Antibody substitutions against a Salinimonas SufE family protein

The antibody Fv covered a surface of the Salinimonas SufE family protein made of helices, an adjoining strand and loops, including the N-terminal stretch. All structures and binding effects here were model predictions, and experiments might show something different.

Target sequence: MLAGKTLSAPDSTNAIAHNEVAGCQSLVYLWASEASHKTACFQGWSDAKIIRGVLAVLLEKANALTYEQVLTFDFALYLDQIGLSRHLSQSRADGITQVISRLKTLAFTLQ

Starting design: VH: QVQLQESGPGLVKPSETLSLTCTVSGFSFLLDYWHWVRQAPGKGLEWLGVIAILLRIAYNTPFTSRLTISVDTSKNQFSLKLSSVTAADTAVYYCARLQDDEDDHWGQGTLVTVSS VL: EIVLTQSPDFQSVTPKEKVTITCRASQSVSRLLHWYQQKPDQSPKLLIKHISTLVSGIPSRFSGSGSGTDFTLTINSLEAEDAATYYCQQDYENLETFGQGTKLEIK

Predicted complex (target, then binder):
């Protein structure tokens, strides 16, 4: 039995256009705040269940890293290693690429 | 085509454990959402829990202390165990695959009666 | 926890009439509101996903509308085979809940 968390939907202060990830076919929110105990503090959500599930896996990993480590971590390889990437459609894979790019943009800002 | 079939005892004694298995033909559990839903006679649909992405399991809050959902990928099965049952747990139990952009797939349902 | 409340619980209807069923969510569910039909002794059948998108094979007399917390299923020109129980369902959070159901019967 897996112990991973599922994502909570953003409240009205975080469900804003600034937090939307561009280039995704579904609605995706992703935002970050100041590090807690040196590790990253990302939050996100999607209205597409598959993207929401993959996002939960990505953020679990990212939040175990510092923002500096997020900048250099290969998230696409990570998804491949745990077996998720081969199950994604092209449009979902493209959306996840945009999410990873946004993670690194946010990490650069908050490092 | 994805097909789901519930199986298990149709009669369970009070205070014992209700145990059901859903056999799935067709696909991998890693990227799909697999649900248990029940319906008491004459009542509405009640969601029990789900196996989500990467076999992450979530339960409906009232059931967290009594309900266990598990998966056996080698047999293409996922299972439900509900402990300490009462007559209130008498229902038709459905397994289902509920996805974003695909058709739903439901089992035909199996009636479980909790009675002495 | 999100609660979906349907109205009415029961309606006796005449064929060819327009039928409206409402679903109210205790908090916003965005567009993640879906409608199911269930006939006696059958599994639920998805009619409409994401408020208004008609599932392939479902007759065009079915339509959905609404936003946020207030949603409506409409059956234009009811047919006898539409006698069933209708449920709204949300999957906005990890919790997936159903409304209590609305039973339609033919007069």
């Amino acid at each position: 039995m897996l112990a991973g968390k599922t994502l909570s939907a953003p409240d009205s202060t975080n469900a804003i256009a600034h937090n939307e990830v561009a280039g995704c076919q579904s609605l995706v929110y992703l935002w970050a705040s100041e590090a807690s105990h040196k590790t990253a503090c990302f939050q996100g959500w999607s209205d597409a269940k598959i993207i929401r599930g993959v996002l939960a896996v990505l953020l679990e990993k990212a939040n175990a890293l510092t923002y500096e480590q997020v900048l250099t971590f290969d998230f696409a390889l990570y998804l491949d290693q745990i077996g998720l990437s081969r199950h994604l459609s092209q449009s979902r894979a493209d959306g996840i690429t945009q999410v990873i790019s946004r993670l690194k943009t946010l990490a650069f800002t908050l490092q | 085509q994805v097909q789901l079939q519930e199986s298990g005892p149709g009669l369970v004694k009070p205070s014992e454990t209700l145990s059901l298995t859903c056999t799935v033909s067709g696909f991998s559990f890693l990227l799909d959402y697999w649900h248990w839903v029940r319906q008491a006679p004459g009542k509405g649909l009640e969601w029990l829990g789900v196996i989500a992405i990467l076999l992450r399991i979530a339960y409906n809050t009232p059931f967290t202390s009594r309900l266990t959902i598990s998966v056996d990928t080698s047999k293409n099965q996922f299972s439900l165990k509900l402990s300490s049952v009462t007559a209130a747990d008498t229902a038709v139990y459905y397994c289902a695959r509920l996805q974003d952009d695909e058709d739903d797939h439901w089992g035909q349902g199996t009636l479980v009666t909790v009675s002495s | 926890e999100i609660v979906l409340t349907q109205s009415p619980d029961f309606q006796s209807v005449t064929p060819k009439e327009k039928v409206t069923i409402t679903c109210r969510a205790s908090q916003s569910v965005s567009r993640l509101l879906h409608w199911y039909q269930q006939k006696p002794d059958q599994s639920p059948k998805l009619l409409i996903k994401h408020i208004s998108t008609l599932v392939s094979g479902i007759p065009s007399r079915f339509s959905g509308s609404g936003s946020g917390t207030d949603f409506t299923l409409t059956i234009n020109s009811l047919e006898a085979e539409d006698a069933a129980t209708y449920y709204c369902q949300q999957d906005y959070e990890n919790l997936e809940t159903f409304g209590q159901g609305t039973k339609l019967e033919i007069k």

Numbering was sequential along each chain. Residues with no heavy-chain or light-chain label belong to the target.

The first candidate changed light-chain E to D at position 96, in CDR-L3, where glutamate formed a salt bridge with K49. Computed scoring placed it about level with the starting design, which remained the running best. The shorter aspartate kept no stable contact, suggesting that this bridge was dispensable here.

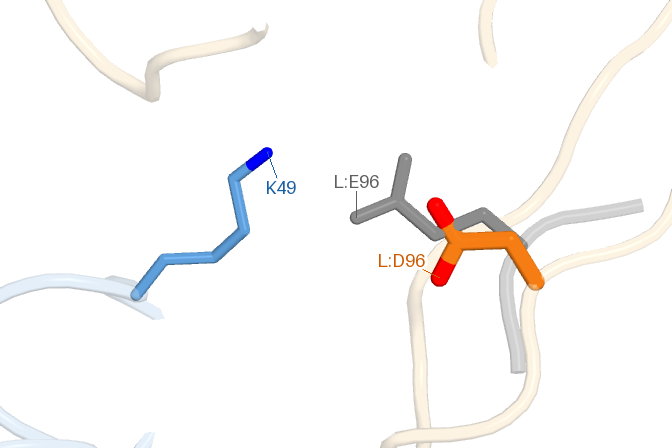
Light-chain E to D at position 96 near K49, with the old side chain gray, the new one orange and target residues blue. Here and below, any dashes link polar atoms that lie close in one sampled model; the text follows the consensus of the predictions, so the two can differ.

Next came light-chain Y to S at position 92, where tyrosine lay against A9 and W45 and hydrogen-bonded to W45 through its backbone. The complex was predicted to bind more tightly and became the running best. Serine had no lasting contact, but light-chain S30 now met W45 and light-chain H50 bonded to the D47 backbone. Removing the ring may have let neighboring loops settle.

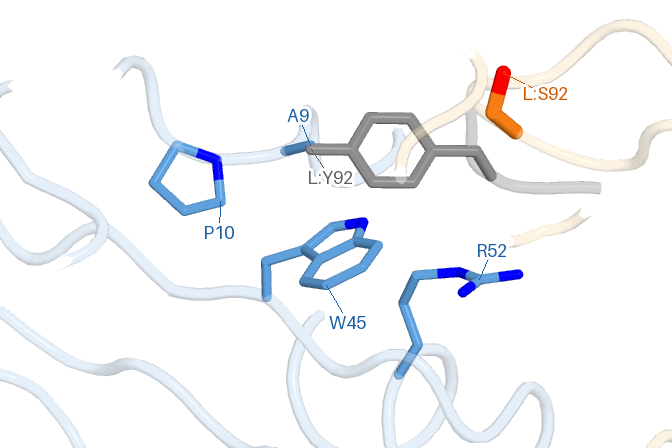
Light-chain Y to S at position 92, with A9 and W45.

Heavy-chain L to H at position 31 replaced a CDR-H1 leucine nestled among I50, L84, H87 and L88. Predicted binding suffered. Histidine bonded to the G83 and R86 backbones but left I50 and L88, so polar bonds apparently did not repay the lost hydrophobic packing.

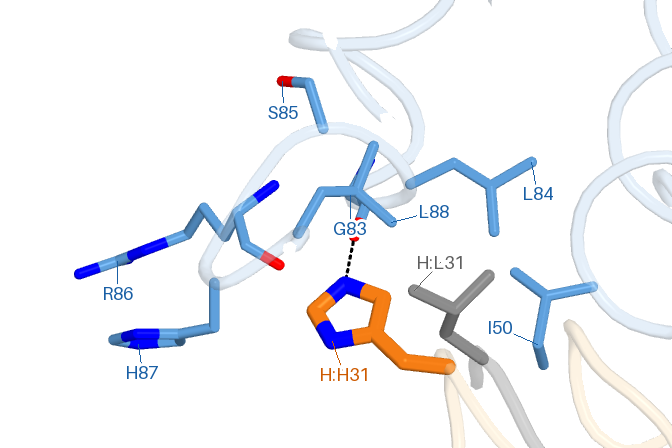
Heavy-chain L to H at position 31, with I50, L84 and H87.

Light-chain L to Q at position 32 altered a CDR-L1 residue resting on W45 and D47. Computed scoring put it below the running best. Glutamine kept both contacts and added a hydrogen bond to the D47 backbone, while light-chain S30 lost W45. The longer side chain may have fitted awkwardly.

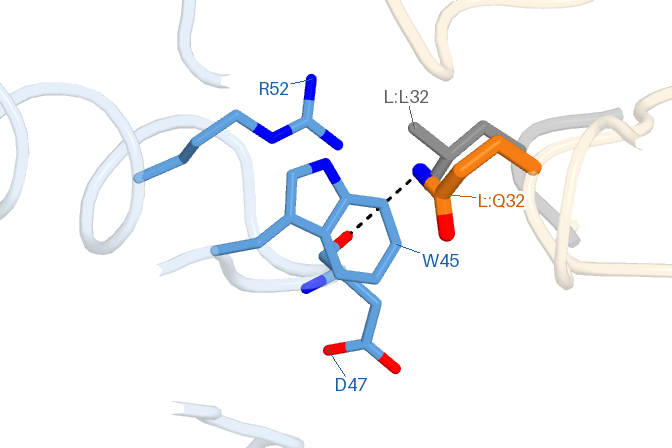
Light-chain L to Q at position 32, with W45 and D47.

Light-chain L to N at position 32 replaced the same leucine beside W45 and D47. The modelled complex bound more tightly, and the substitution was carried forward. Asparagine made the same contacts as glutamine, but light-chain S30 stayed on W45, light-chain R31 leaned against D47, and the light-chain S92 backbone bonded to W45. The shorter amide probably supplied its hydrogen bond at a spacing that suited its neighbors.

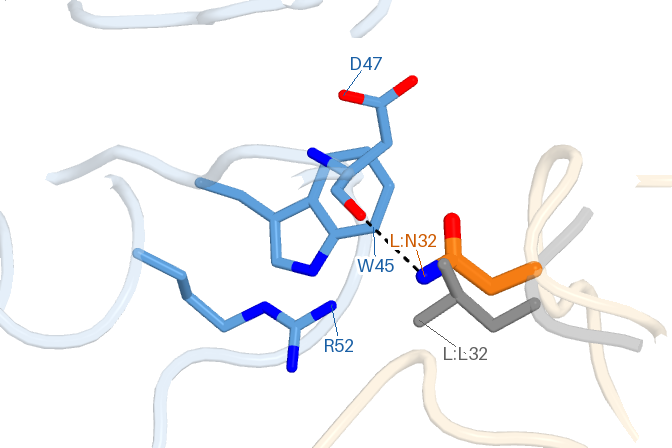
Light-chain L to N at position 32, with W45 and D47.

One candidate paired heavy-chain Y to D at position 33 with heavy-chain D to F at position 100. Tyrosine had touched K49 and I50 and bonded to the K49 backbone; aspartate, in CDR-H3, had touched A48 and K49 and bonded to the K49 and I50 backbones. Predicted binding suffered badly, and no reliable bound arrangement emerged. Lost backbone recognition was a plausible cause, though neither substitution could be blamed alone.

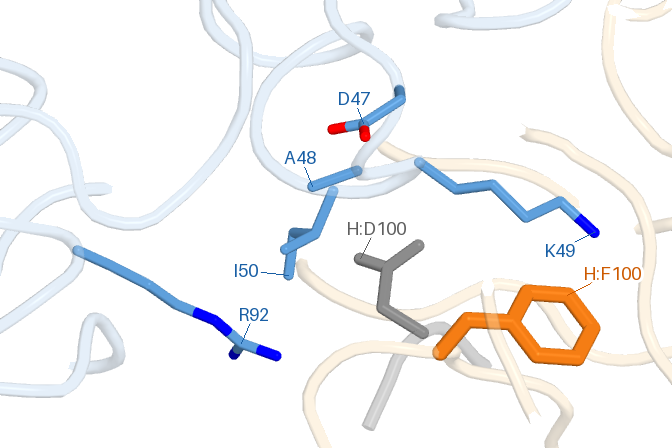
Heavy-chain D to F at position 100, with A48, K49 and I50.

Another combined heavy-chain D to Y at position 101 with light-chain D to W at position 91. These aspartates had formed salt bridges with R92 and K49, respectively. Computed scoring placed the pair far below the running best. Its placement was too uncertain to assign contacts, but trading acids for bulky rings beside basic residues probably harmed both charge pairing and fit.

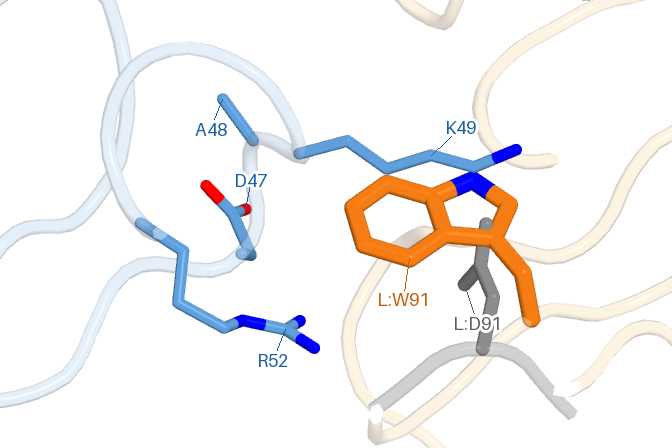
Light-chain D to W at position 91, with K49 and R52.

Heavy-chain L to I at position 55 came with light-chain N to L at position 94. The leucine had grazed M1, and the asparagine had rested on T6. The complex was predicted to bind much less tightly than the running best. T6 remained covered and the new isoleucine met G53, but heavy-chain I53, L54 and R56 lost G53, V57 and the E60 salt bridge, respectively. CDR-H2 seemed to have shifted, though either substitution could have contributed.

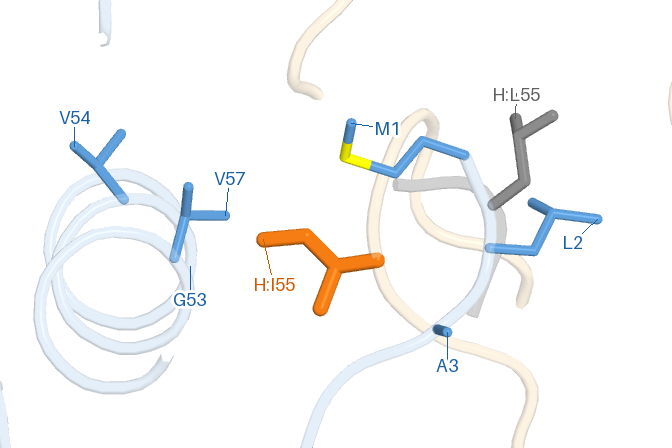
Heavy-chain L to I at position 55, with M1, G53 and V57, and the old binder overlaid on the new pose.

Heavy-chain L to I at position 31 exchanged a leucine then touching I50, H87 and L88. Predicted binding was essentially unaffected, and leucine stayed. Isoleucine retained only H87, so hydrophobic character may have mattered more than the particular contacts that histidine had also lost.

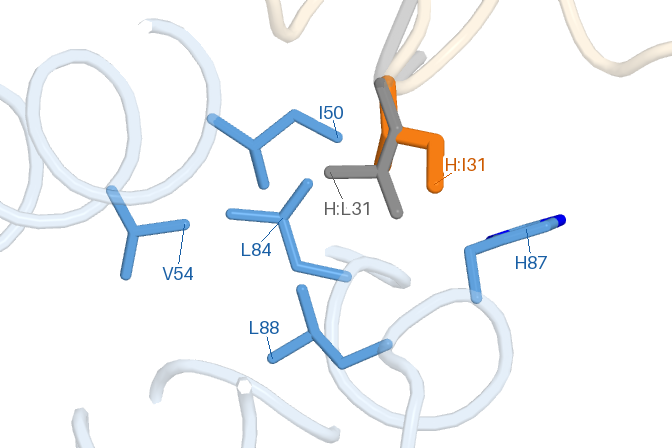
Heavy-chain L to I at position 31, with I50, H87 and L88.

Heavy-chain L to T at position 30 changed a residue that only brushed G83, L84, R86 and H87. Computed scoring left it about level with the running best, and it was not kept. Threonine sat against H87, at what appeared to be a tolerant edge of the interface.

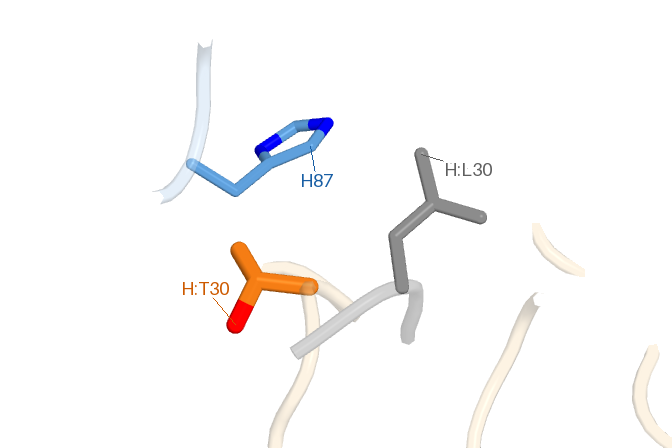
Heavy-chain L to T at position 30, with H87, and the old binder overlaid on the new pose.

Heavy-chain D to W at position 100 replaced the aspartate bonded to the K49 and I50 backbones. The modelled complex bound less tightly than the running best. Tryptophan lay against K49 without those bonds, and heavy-chain L98 lost its own bond to K49. Heavy-chain D101 picked up the I50 backbone, apparently too little to replace a small, well-placed acceptor.

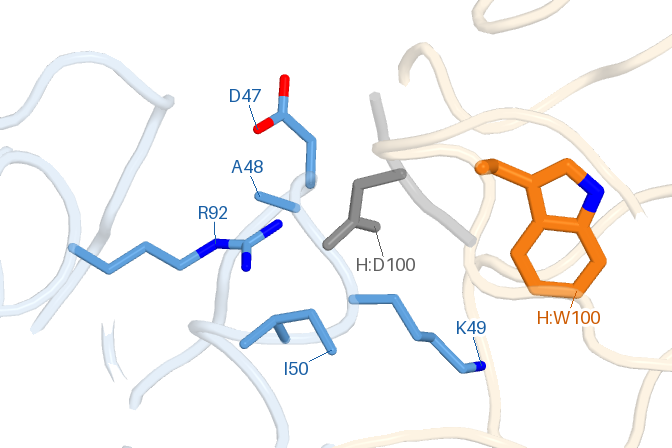
Heavy-chain D to W at position 100, with A48, K49 and I50.

Heavy-chain A to V at position 58 accompanied light-chain S to F at position 30. Alanine had no regular partner, while serine touched W45. Predicted binding improved, and both substitutions entered the running best. Phenylalanine spread across A9, P10, A15 and W45, whereas valine only skimmed T6. Light-chain E93 and N94 gained hydrogen bonds to the A9 backbone and R52, respectively. Covering the nonpolar patch offered a likely explanation, although the two substitutions were not tested separately.

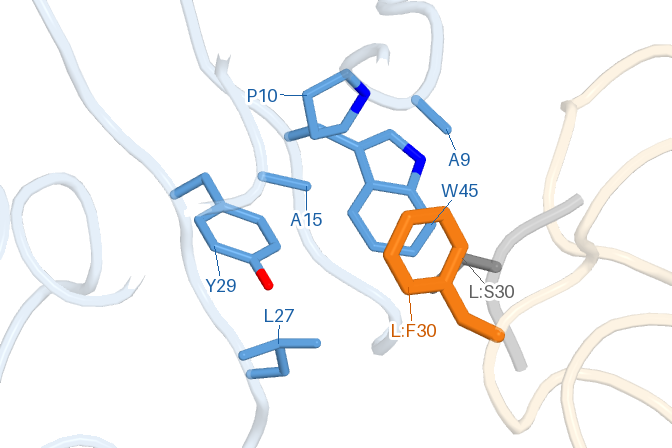
Light-chain S to F at position 30, with A9, P10, A15 and W45.

Light-chain S to Y at position 92 was then combined with light-chain E to D at position 96. The serine backbone had bonded to W45 and R52, and glutamate had paired with K49. Computed scoring put this candidate far below the running best. Tyrosine reclaimed A9 and W45, light-chain F30 lost A9 and P10, and aspartate made no stable contact. The rings may have competed for one patch, with the missing salt bridge possibly adding to the cost.

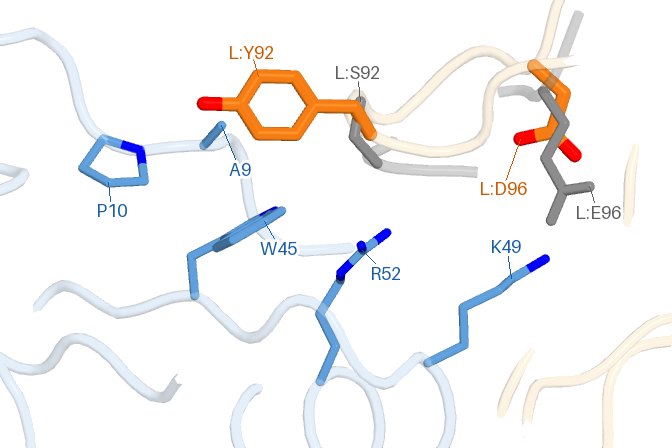
Light-chain S to Y at position 92 and E to D at position 96, with A9, W45 and K49.

Light-chain R to P at position 31 was joined by light-chain N to L at position 32. Arginine had formed a salt bridge with D47, and asparagine had bonded to its backbone. The complex was predicted to bind far less tightly than the running best. Both new residues touched W45, and leucine also met D47, but both polar links were gone, which probably contributed.

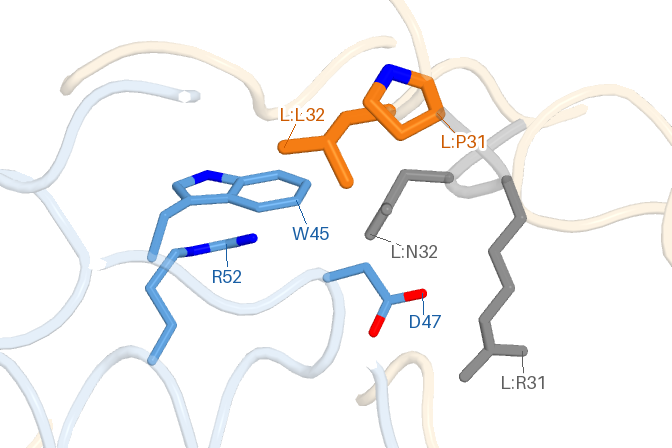
Light-chain R to P at position 31 and N to L at position 32, with W45 and D47.

Light-chain N to L at position 32 was also tried alone, replacing the amide bonded to the D47 backbone. Predicted binding suffered greatly, even without the proline. Leucine touched W45 and D47 but offered no side-chain hydrogen bond; heavy-chain D100 lost its I50 bond and light-chain F30 lost A15. Asparagine therefore seemed to help seat the wider interface.

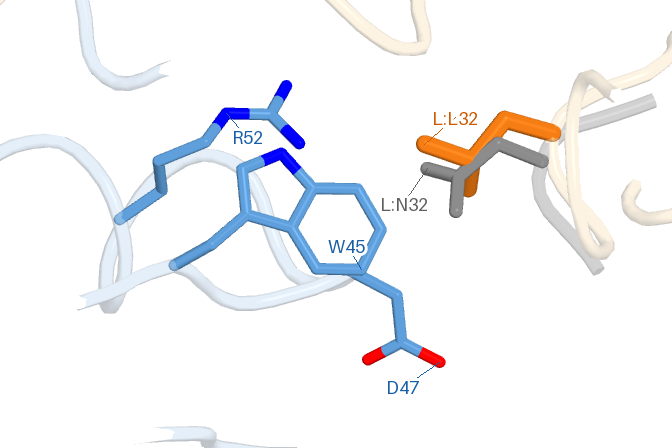
Light-chain N to L at position 32, with W45, D47 and R52.

Heavy-chain Q to S at position 99 shortened a CDR-H3 residue lying against I50. Computed scoring placed it roughly level with the running best, so glutamine stayed. Serine scarcely reached K49, suggesting that the lost packing had contributed little.

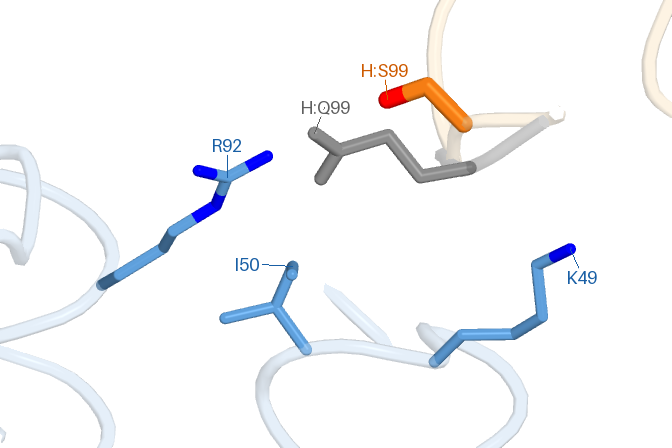
Heavy-chain Q to S at position 99, with K49 and I50.

Light-chain F to L at position 30 replaced the ring covering A9, P10, A15 and W45. The modelled complex bound about as tightly as the running best, and phenylalanine was retained. Leucine reached all of these except A15, implying that a sizeable nonpolar side chain sufficed without being aromatic.

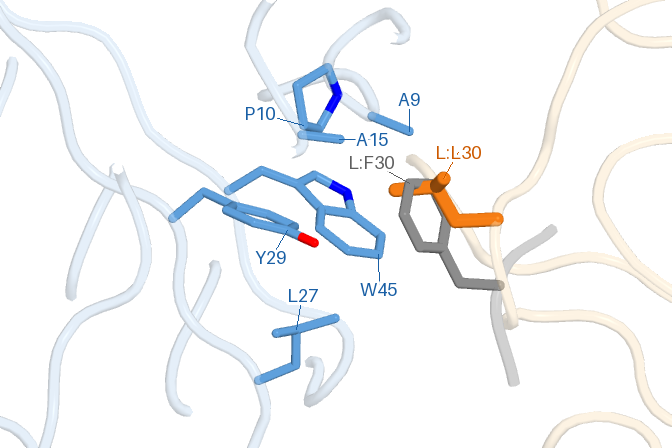
Light-chain F to L at position 30, with A9, P10, A15 and W45.

The overall best carried heavy-chain A to V at position 58 and light-chain S to F at position 30, L to N at position 32 and Y to S at position 92. It was predicted to bind far better than the start, with a confidently modelled interface.

Final design: VH: QVQLQESGPGLVKPSETLSLTCTVSGFSFLLDYWHWVRQAPGKGLEWLGVIAILLRIVYNTPFTSRLTISVDTSKNQFSLKLSSVTAADTAVYYCARLQDDEDDHWGQGTLVTVSS VL: EIVLTQSPDFQSVTPKEKVTITCRASQSVFRNLHWYQQKPDQSPKLLIKHISTLVSGIPSRFSGSGSGTDFTLTINSLEAEDAATYYCQQDSENLETFGQGTKLEIK

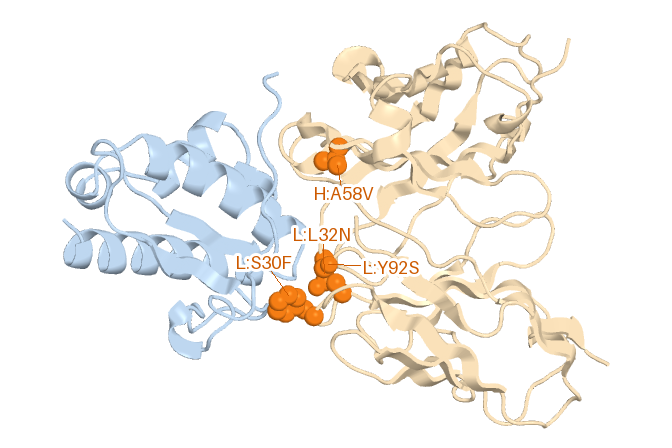
The final complex, with the target pale blue, the binder pale orange and substituted side chains as orange spheres.

The predictions favored a polar center around D47 through I50: a short amide at light-chain 32, acids at heavy-chain 100 and light-chain 91, and tyrosine at heavy-chain 33, though the latter two were changed only in pairs. On the flanks, they favored phenylalanine or leucine at light-chain 30 over A9, P10 and W45, a small residue at light-chain 92, and leucine or isoleucine at heavy-chain 31 near H87. They disfavored leucine or glutamine at light-chain 32, histidine at heavy-chain 31, bulky rings replacing the central aspartates, and changes that pulled CDR-H2 away from V57 and E60.